Client: My target is a PadR family transcriptional regulator from Mycoplasmatota. The site mixes aromatic side chains with charged and polar ones, so a binder has to cover greasy surface without stranding charges away from water.

The target sequence is: MNTQMKKGIVELCIMKLIQHKKSSTFEILSKMKNLEVSENTIYPILRRLYSDGFLKQEKANNEVGAPRKYYDLTDRGLEQLNLLMGEWEEFTHSVNQILKGENHE

My starting minibinder, 93 residues long, is: NEESEAASGYTVSEVRRILNRMRAQLSTIFEALSRGGLSAEELRRLLEQLARIRREAERFEGFESLIDYIEDLTAMAEELRAVAREQLRAALQ

Backbone model:
Amino acid sequence: MNTQMKKGIVELCIMKLIQHKKSSTFEILSKMKNLEVSENTIYPILRRLYSDGFLKQEKANNEVGAPRKYYDLTDRGLEQLNLLMGEWEEFTHSVNQILKGENHE
Amino acid sequence: NEESEAASGYTVSEVRRILNRMRAQLSTIFEALSRGGLSAEELRRLLEQLARIRREAERFEGFESLIDYIEDLTAMAEELRAVAREQLRAALQ
């Protein structure tokens, strides 16, 4: 798979994970292990998403542990995620039509 | 020997190689913490290693072309330190 295409898919996955639950980098890395995505890919994406205003960082103290830093989506981040989800759905639908060999006479 | 003195004792290439070794160490620590089940002694050793990695990475902050890489390594070390401290508290209970 093309490196640029893989980065776009990884970015979508990261934003979706964060939408579901505020997430630390450790949690994101752990959940992305099955996609063969390393920290070398994930950290630059997180940094870009943060600097572009799609993510914000929040600190949360829990009474039992040390302070943890979490990512959450901004309003702009949620808008971007919704756009990417729609684009993904259209793309995968089109790809599946081709791979299934549907005949358009 | 003016090139080594002018380069503050390191070239960008040498520093990148050092940072690559730190990244490999952090990746190994990440895998160990992800599996869990580490003893308190193992966790204390990892905490010392993480502190050392952070200090070493910070020493190279003067290398502007590597600053994003240094920041990423430092952030990873701090994240893993927080995880290791949580596991250490659990191991001591």
């Amino acid at each position: 798979m093309n490196t640029q295409m893989k980065k776009g898919i990884v970015e979508l996955c990261i934003m979706k994970l964060i939408q579901h639950k505020k997430s630390s980098t450790f949690e994101i890395l752990s959940k992305m292990k099955n996609l063969e995505v390393s920290e070398n890919t994930i950290y630059p994406i997180l940094r870009r998403l943060y600097s572009d205003g799609f993510l914000k960082q929040e600190k949360a103290n829990n009474e039992v542990g040390a302070p943890r830093k979490y990512y959450d989506l901004t309003d702009r981040g949620l808008e971007q995620l919704n756009l990417l989800m729609g684009e993904w759905e259209e793309f995968t639908h089109s790809v599946n039509q081709i791979l299934k060999g549907e005949n358009h006479e | 020997n003016e090139e080594s003195e002018a380069a503050s004792g390191y070239t960008v290439s040498e520093v990148r190689r050092i940072l690559n070794r730190m990244r490999a160490q952090l990746s190994t620590i990440f895998e160990a913490l992800s599996r869990g089940g580490l003893s308190a002694e193992e966790l204390r050793r990892l905490l010392e290693q993480l502190a050392r990695i952070r200090r070493e990475a910070e020493r190279f902050e003067g290398f502007e072309s590597l600053i994003d890489y240094i920041e990423d390594l430092t952030a990873m070390a701090e994240e893993l330190r927080a995880v290791a401290r949580e596991q250490l508290r659990a191991a001591l209970q």

Consultant: Every structure and binding effect here is a computed estimate, with no experimental test behind it. The binder meets the target through its second and fourth helices.

Client: The first round puts glutamate in place of Asp72, which on the binder's fourth helix touches target Tyr43 and forms a salt bridge with target Arg47. Would the complex be more or less stable?

Consultant: Less stable, by prediction, with no reliable binding arrangement. The charge is unchanged, so the extra methylene may carry the carboxylate out of position.

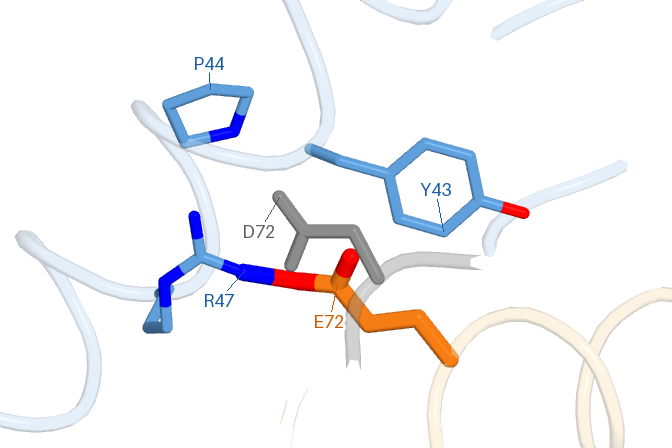
Glutamate in place of Asp72, near target Tyr43, Pro44 and Arg47, with the old side chain gray, the new one orange and target residues blue. Only one of the repeated predictions is pictured each time, with dashes for its possible hydrogen bonds; the discussion ignores those that don't recur across predictions.

Client: Next come asparagine in place of Asp72 and phenylalanine in place of Glu79. That fourth-helix glutamate hydrogen-bonds to target Ser24 and the Phe26 backbone, touches Thr25 and Phe26, and pairs with Arg68. True or false: binding weakens.

Consultant: True, it is predicted to weaken greatly, and the placement is uncertain. Both substitutions remove a carboxylate facing a target arginine, a plausible cause, though their shares can't be separated.

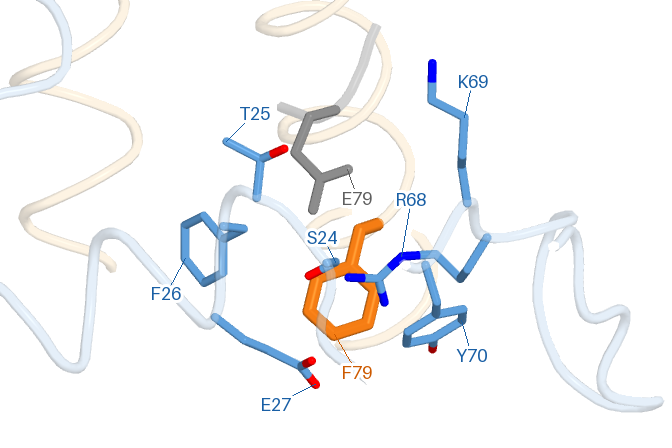
Phenylalanine in place of Glu79, overlaid on the earlier pose near target Ser24, Phe26 and Arg68.

Client: Suppose I introduce methionine in place of Leu33, a second-helix residue touching target Phe26, and phenylalanine in place of Asp72, the partner of target Arg47. What happens to binding?

Consultant: Predicted binding decreases, and no clear docking emerges. Losing the salt bridge may matter, but the methionine could contribute too.

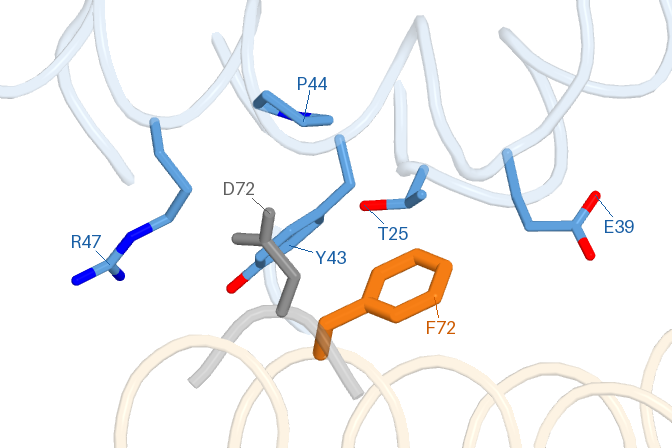
Phenylalanine in place of Asp72, near target Tyr43, Pro44 and Arg47.

Client: Take phenylalanine in place of Leu33, beside target Phe26, with glycine in place of Arg85, which has no lasting target contact from the fourth helix. Does that loosen the hold?

Consultant: No, the predicted hold is about the same, so the starting design stays. The binder shifts, and neither new residue keeps a target contact. Its salt bridges from Glu31 to target Lys33 and Glu86 to target Arg68 go, while contacts appear with target Glu39, Tyr43 and Lys69. These may roughly cancel.

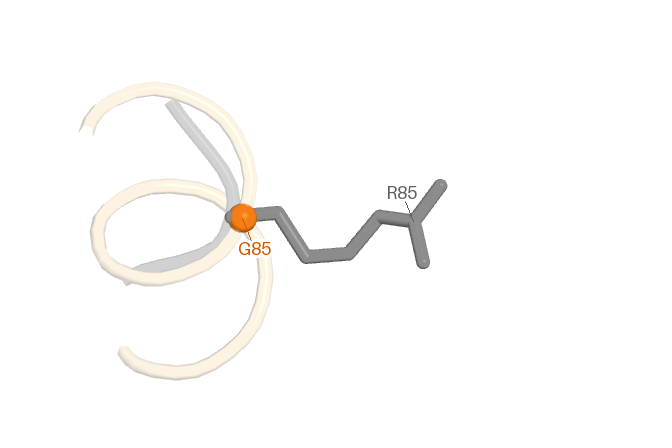
Glycine in place of Arg85, with the old binder overlaid on the new pose and no target residue close enough to draw.

Client: If only lysine in place of Arg85 went in, at that noncontacting position, would the complex be more or less stable?

Consultant: About equally stable in the model, so it isn't kept. The lysine preserves the charge and also lacks a lasting partner, which may explain why little changes despite some new contacts elsewhere.

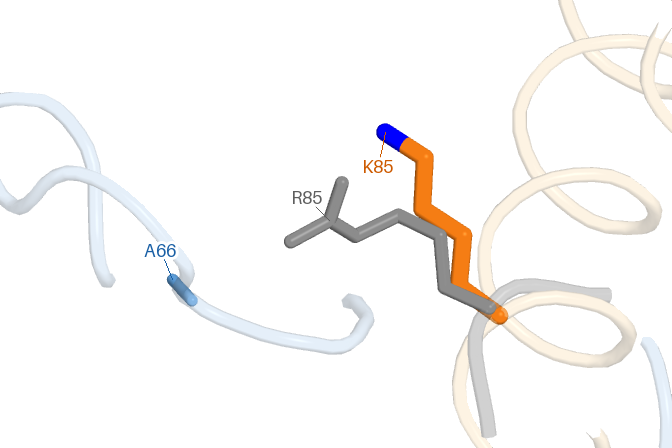
Lysine in place of Arg85, near target Ala66.

Client: True or false: with leucine in place of Glu79, which bonds to target Ser24, the Phe26 backbone and Arg68, the binder no longer binds as well.

Consultant: True, predicted binding is much poorer, with no dependable pose. Leucine can make neither hydrogen bonds nor a salt bridge. This substitution stands alone, so it suggests that the polar network matters more than extra hydrophobic surface beside target Phe26.

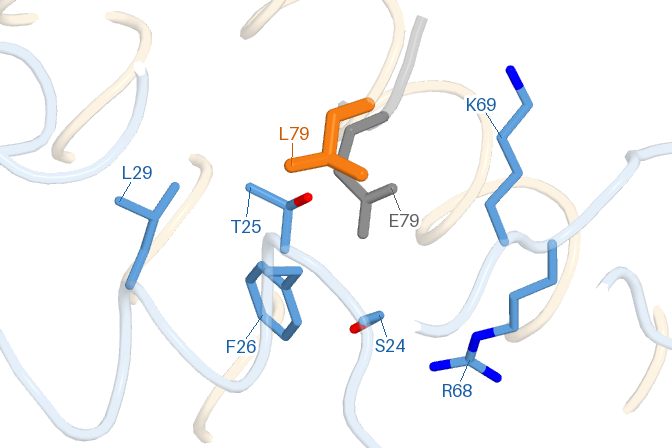
Leucine in place of Glu79, near target Ser24, Thr25, Phe26 and Arg68.

Client: Binder Met76, on the fourth helix, lies against target Leu29 and Tyr43 and makes a backbone hydrogen bond to that tyrosine. What happens with valine in place of Met76?

Consultant: Binding is expected to decrease, and the arrangement becomes doubtful. Valine is hydrophobic but short and branched near the backbone, so it probably can't fill the same space.

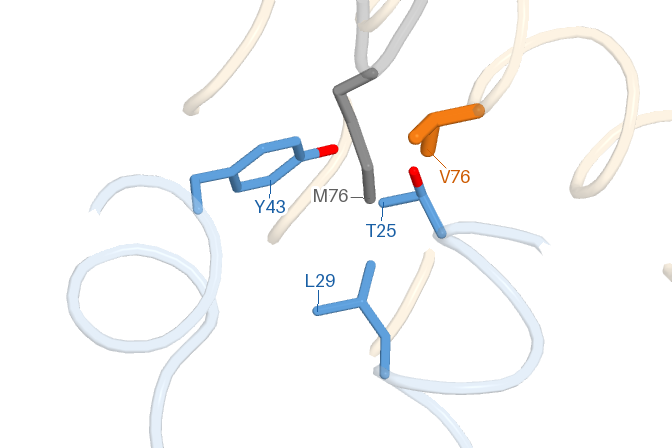
Valine in place of Met76, near target Thr25, Leu29 and Tyr43.

Client: Now aspartate in place of Ala75, which only grazes target Tyr43 from the fourth helix, together with lysine in place of the noncontacting Arg85. Is the hold reduced?

Consultant: No, the predicted hold becomes firmer, and this is now the best design so far. Binder Asp75 forms a salt bridge with target Lys69, while Lys85 just brushes target Ala66. Binder Asp68 also pairs with target Arg47, and binder Arg89 reaches target Val64. Since the lysine alone made little difference, the aspartate probably supplies the gain.

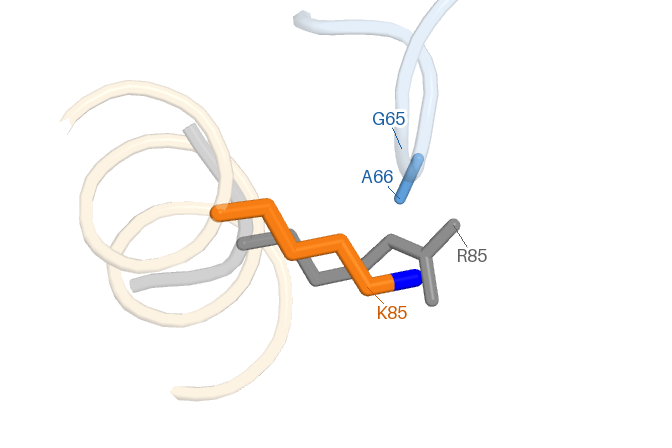
Lysine in place of Arg85, near target Gly65 and Ala66.

Client: Binder Phe30, on the second helix, touches target Phe26 and Leu29, and binder Val83, on the fourth, also meets Phe26. With lysine in place of Phe30 and glutamate in place of Val83, is the complex more or less stable?

Consultant: Far less stable, the prediction says, without a trustworthy pose. Both substitutions put charge against a hydrophobic patch, where shedding water is likely costly. Either or both could be responsible.

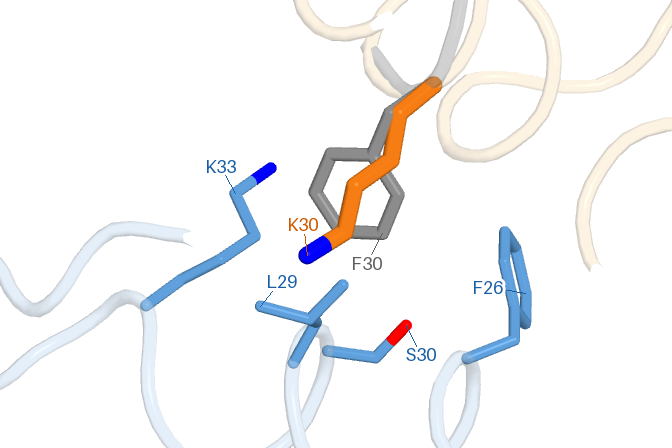
Lysine in place of Phe30, overlaid on the earlier pose near target Phe26, Leu29 and Lys33.

Client: On the fourth helix, Ala82 rests against target Arg68 and Glu86 pairs with its charge. True or false: serine in place of Ala82 plus leucine in place of Glu86 weakens binding.

Consultant: True, the predicted loss is large and the docking unresolved. The pair may disturb both the packing and the charge around that arginine. The salt bridge alone may not explain it, since it also disappeared in the fourth round at little cost.

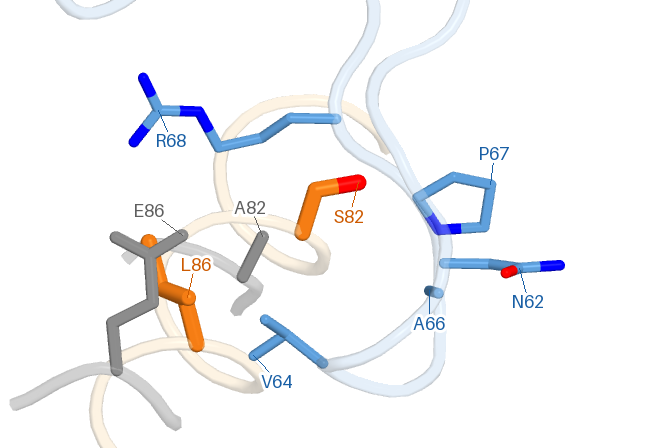
Serine in place of Ala82 and leucine in place of Glu86, near target Val64, Pro67 and Arg68.

Client: Suppose I introduce phenylalanine in place of Met76, which now touches target Glu39 and Tyr43. What happens to binding?

Consultant: Predicted binding increases greatly, making this the best design so far. The ring contacts target Leu29 as well as Glu39 and Tyr43, and the backbone hydrogen bond survives. Binder Asp75 now leans on target Tyr43, although binder Ser27 loses a hydrogen bond to target Glu39. Together with the valine result, this suggests a space that rewards a large hydrophobic side chain.

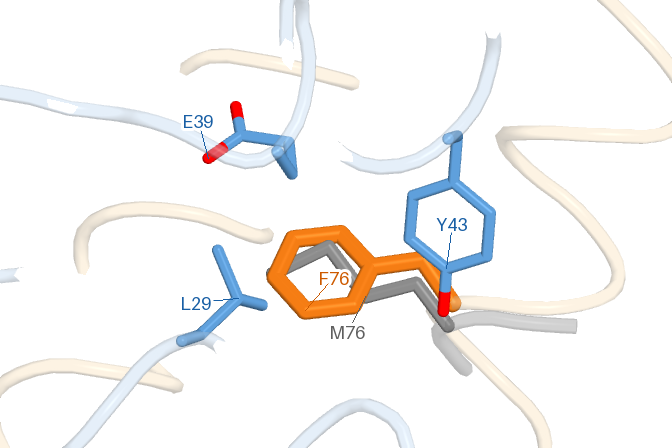
Phenylalanine in place of Met76, near target Leu29, Glu39 and Tyr43.

Client: Does arginine in place of Asp75, which touches target Tyr43 and pairs with target Lys69, reduce the hold?

Consultant: Yes, the modelled hold is reduced. The arginine only skims the tyrosine and the salt bridge is gone. A positive charge near the target's lysine probably trades attraction for repulsion.

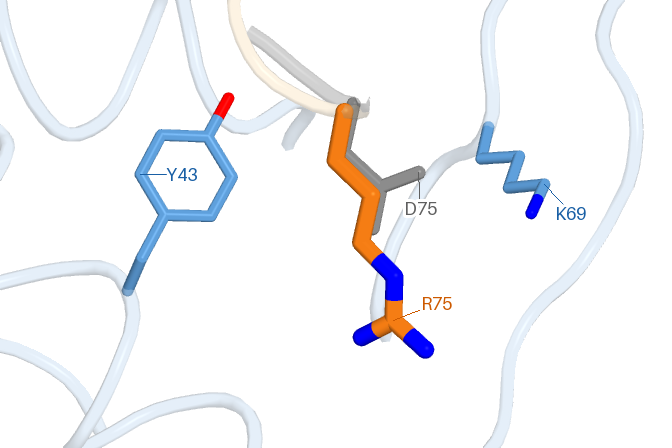
Arginine in place of Asp75, near target Tyr43 and Lys69.

Client: Binder Ser34, on the second helix, is in faint contact with target Phe26, Ser30 and Lys33, while Arg81, on the fourth, has no stable partner on the target. Would tyrosine in place of Ser34 and tyrosine in place of Arg81 make the complex more or less stable?

Consultant: More stable, by prediction, so both carry forward in the best design so far. Binder Tyr34 lies against target Ser30 and Lys33, Tyr81 makes no lasting contact, and binder Arg89 loses a hydrogen bond to the target's Val64 backbone. The added packing could explain the gain, but neither tyrosine is tested alone.

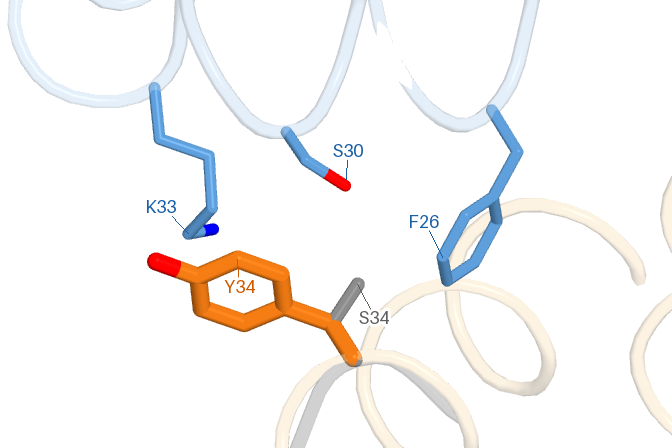
Tyrosine in place of Ser34, near target Phe26, Ser30 and Lys33.

Client: Consider serine in place of Tyr69, a fourth-helix residue without steady target contact, and methionine in place of Asp75, the partner of target Lys69. True or false: the binder binds less well.

Consultant: True, much less well in the prediction, with no convincing placement. Methionine can't keep the salt bridge, and removing the tyrosine might unsettle the binder itself. The effects can't be told apart.

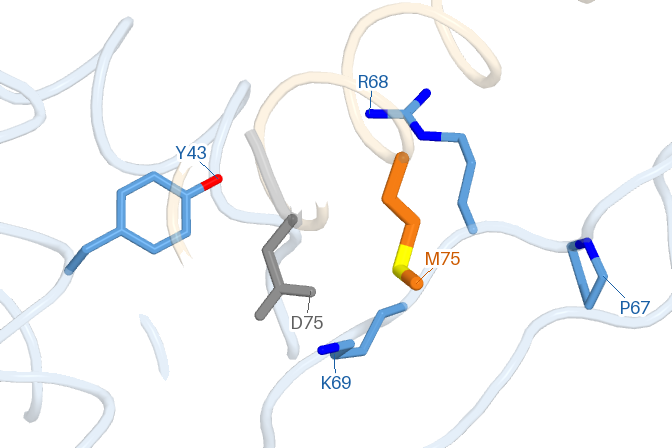
Methionine in place of Asp75, overlaid on the earlier pose near target Tyr43, Arg68 and Lys69.

Client: What happens with arginine in place of Leu33, against target Phe26, and aspartate in place of Glu79, which bonds to target Ser24, the Phe26 backbone and Arg68?

Consultant: Computed binding falls sharply. Binder Arg33 still touches target Phe26, but Asp79 hydrogen-bonds to target Thr25 and Tyr43 instead of the old partners. Binder Tyr34 loses target Ser30, and binder Phe76 loses its backbone hydrogen bond. Aspartate may be too short for the original network, though a charge beside the target's ring could also hurt.

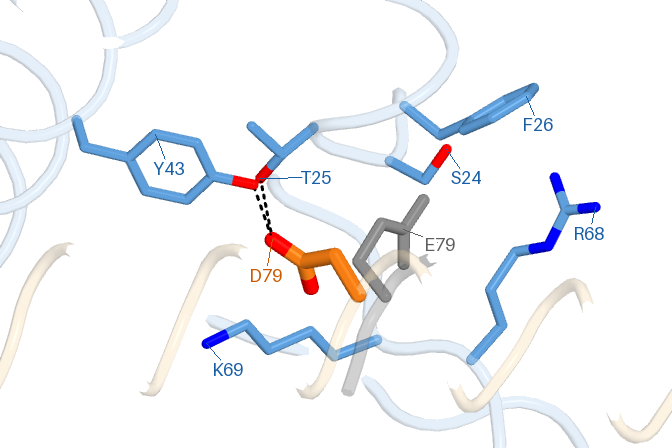
Aspartate in place of Glu79, near target Ser24, Thr25, Tyr43 and Arg68.

Client: Does alanine in place of Ser8, on the binder's first helix with no regular target contact, reduce the hold?

Consultant: No, the predicted hold is essentially unaffected, and the substitution isn't kept. Alanine makes no contact either, as fits a position away from the interface.

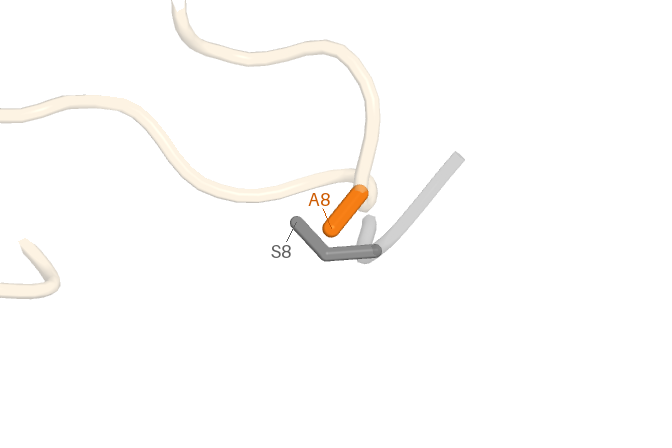
Alanine in place of Ser8, with no target residue close enough to draw.

Client: Which design comes out best overall?

Consultant: The one carrying Tyr34, Asp75, Phe76, Tyr81 and Lys85. Its predicted binding is far better than the starting design's, and its interface is modelled with confidence.

Its sequence is: NEESEAASGYTVSEVRRILNRMRAQLSTIFEALYRGGLSAEELRRLLEQLARIRREAERFEGFESLIDYIEDLTDFAEELYAVAKEQLRAALQ

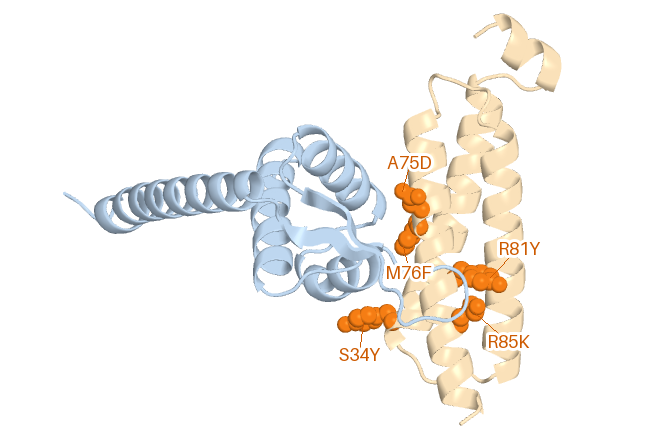
The whole final complex, with the target pale blue, the binder pale orange and side chains that differ from the start as orange spheres.

Client: What does this target want from a binder?

Consultant: The predictions favor a hydrophobic center bordered by well-placed acids. Binder Phe30, Leu33, Leu80 and Val83 surround target Phe26, and a large ring at binder position 76 covers target Leu29 and Tyr43. Tyrosine at binder position 34 may extend that packing.

Among the binder's acids, they favor aspartate at 72 for target Arg47, aspartate at 75 for target Lys69, and glutamate at 79 for target Ser24, the Phe26 backbone and Arg68. Binder Asp68 and Glu86 add salt bridges to those two arginines.

They disfavor shrinking binder position 76 to valine, making 75 positive or making 79 hydrophobic. Paired substitutions also caution against charges around target Phe26. Even exchanging aspartate and glutamate is risky, because reach appears to matter along with charge.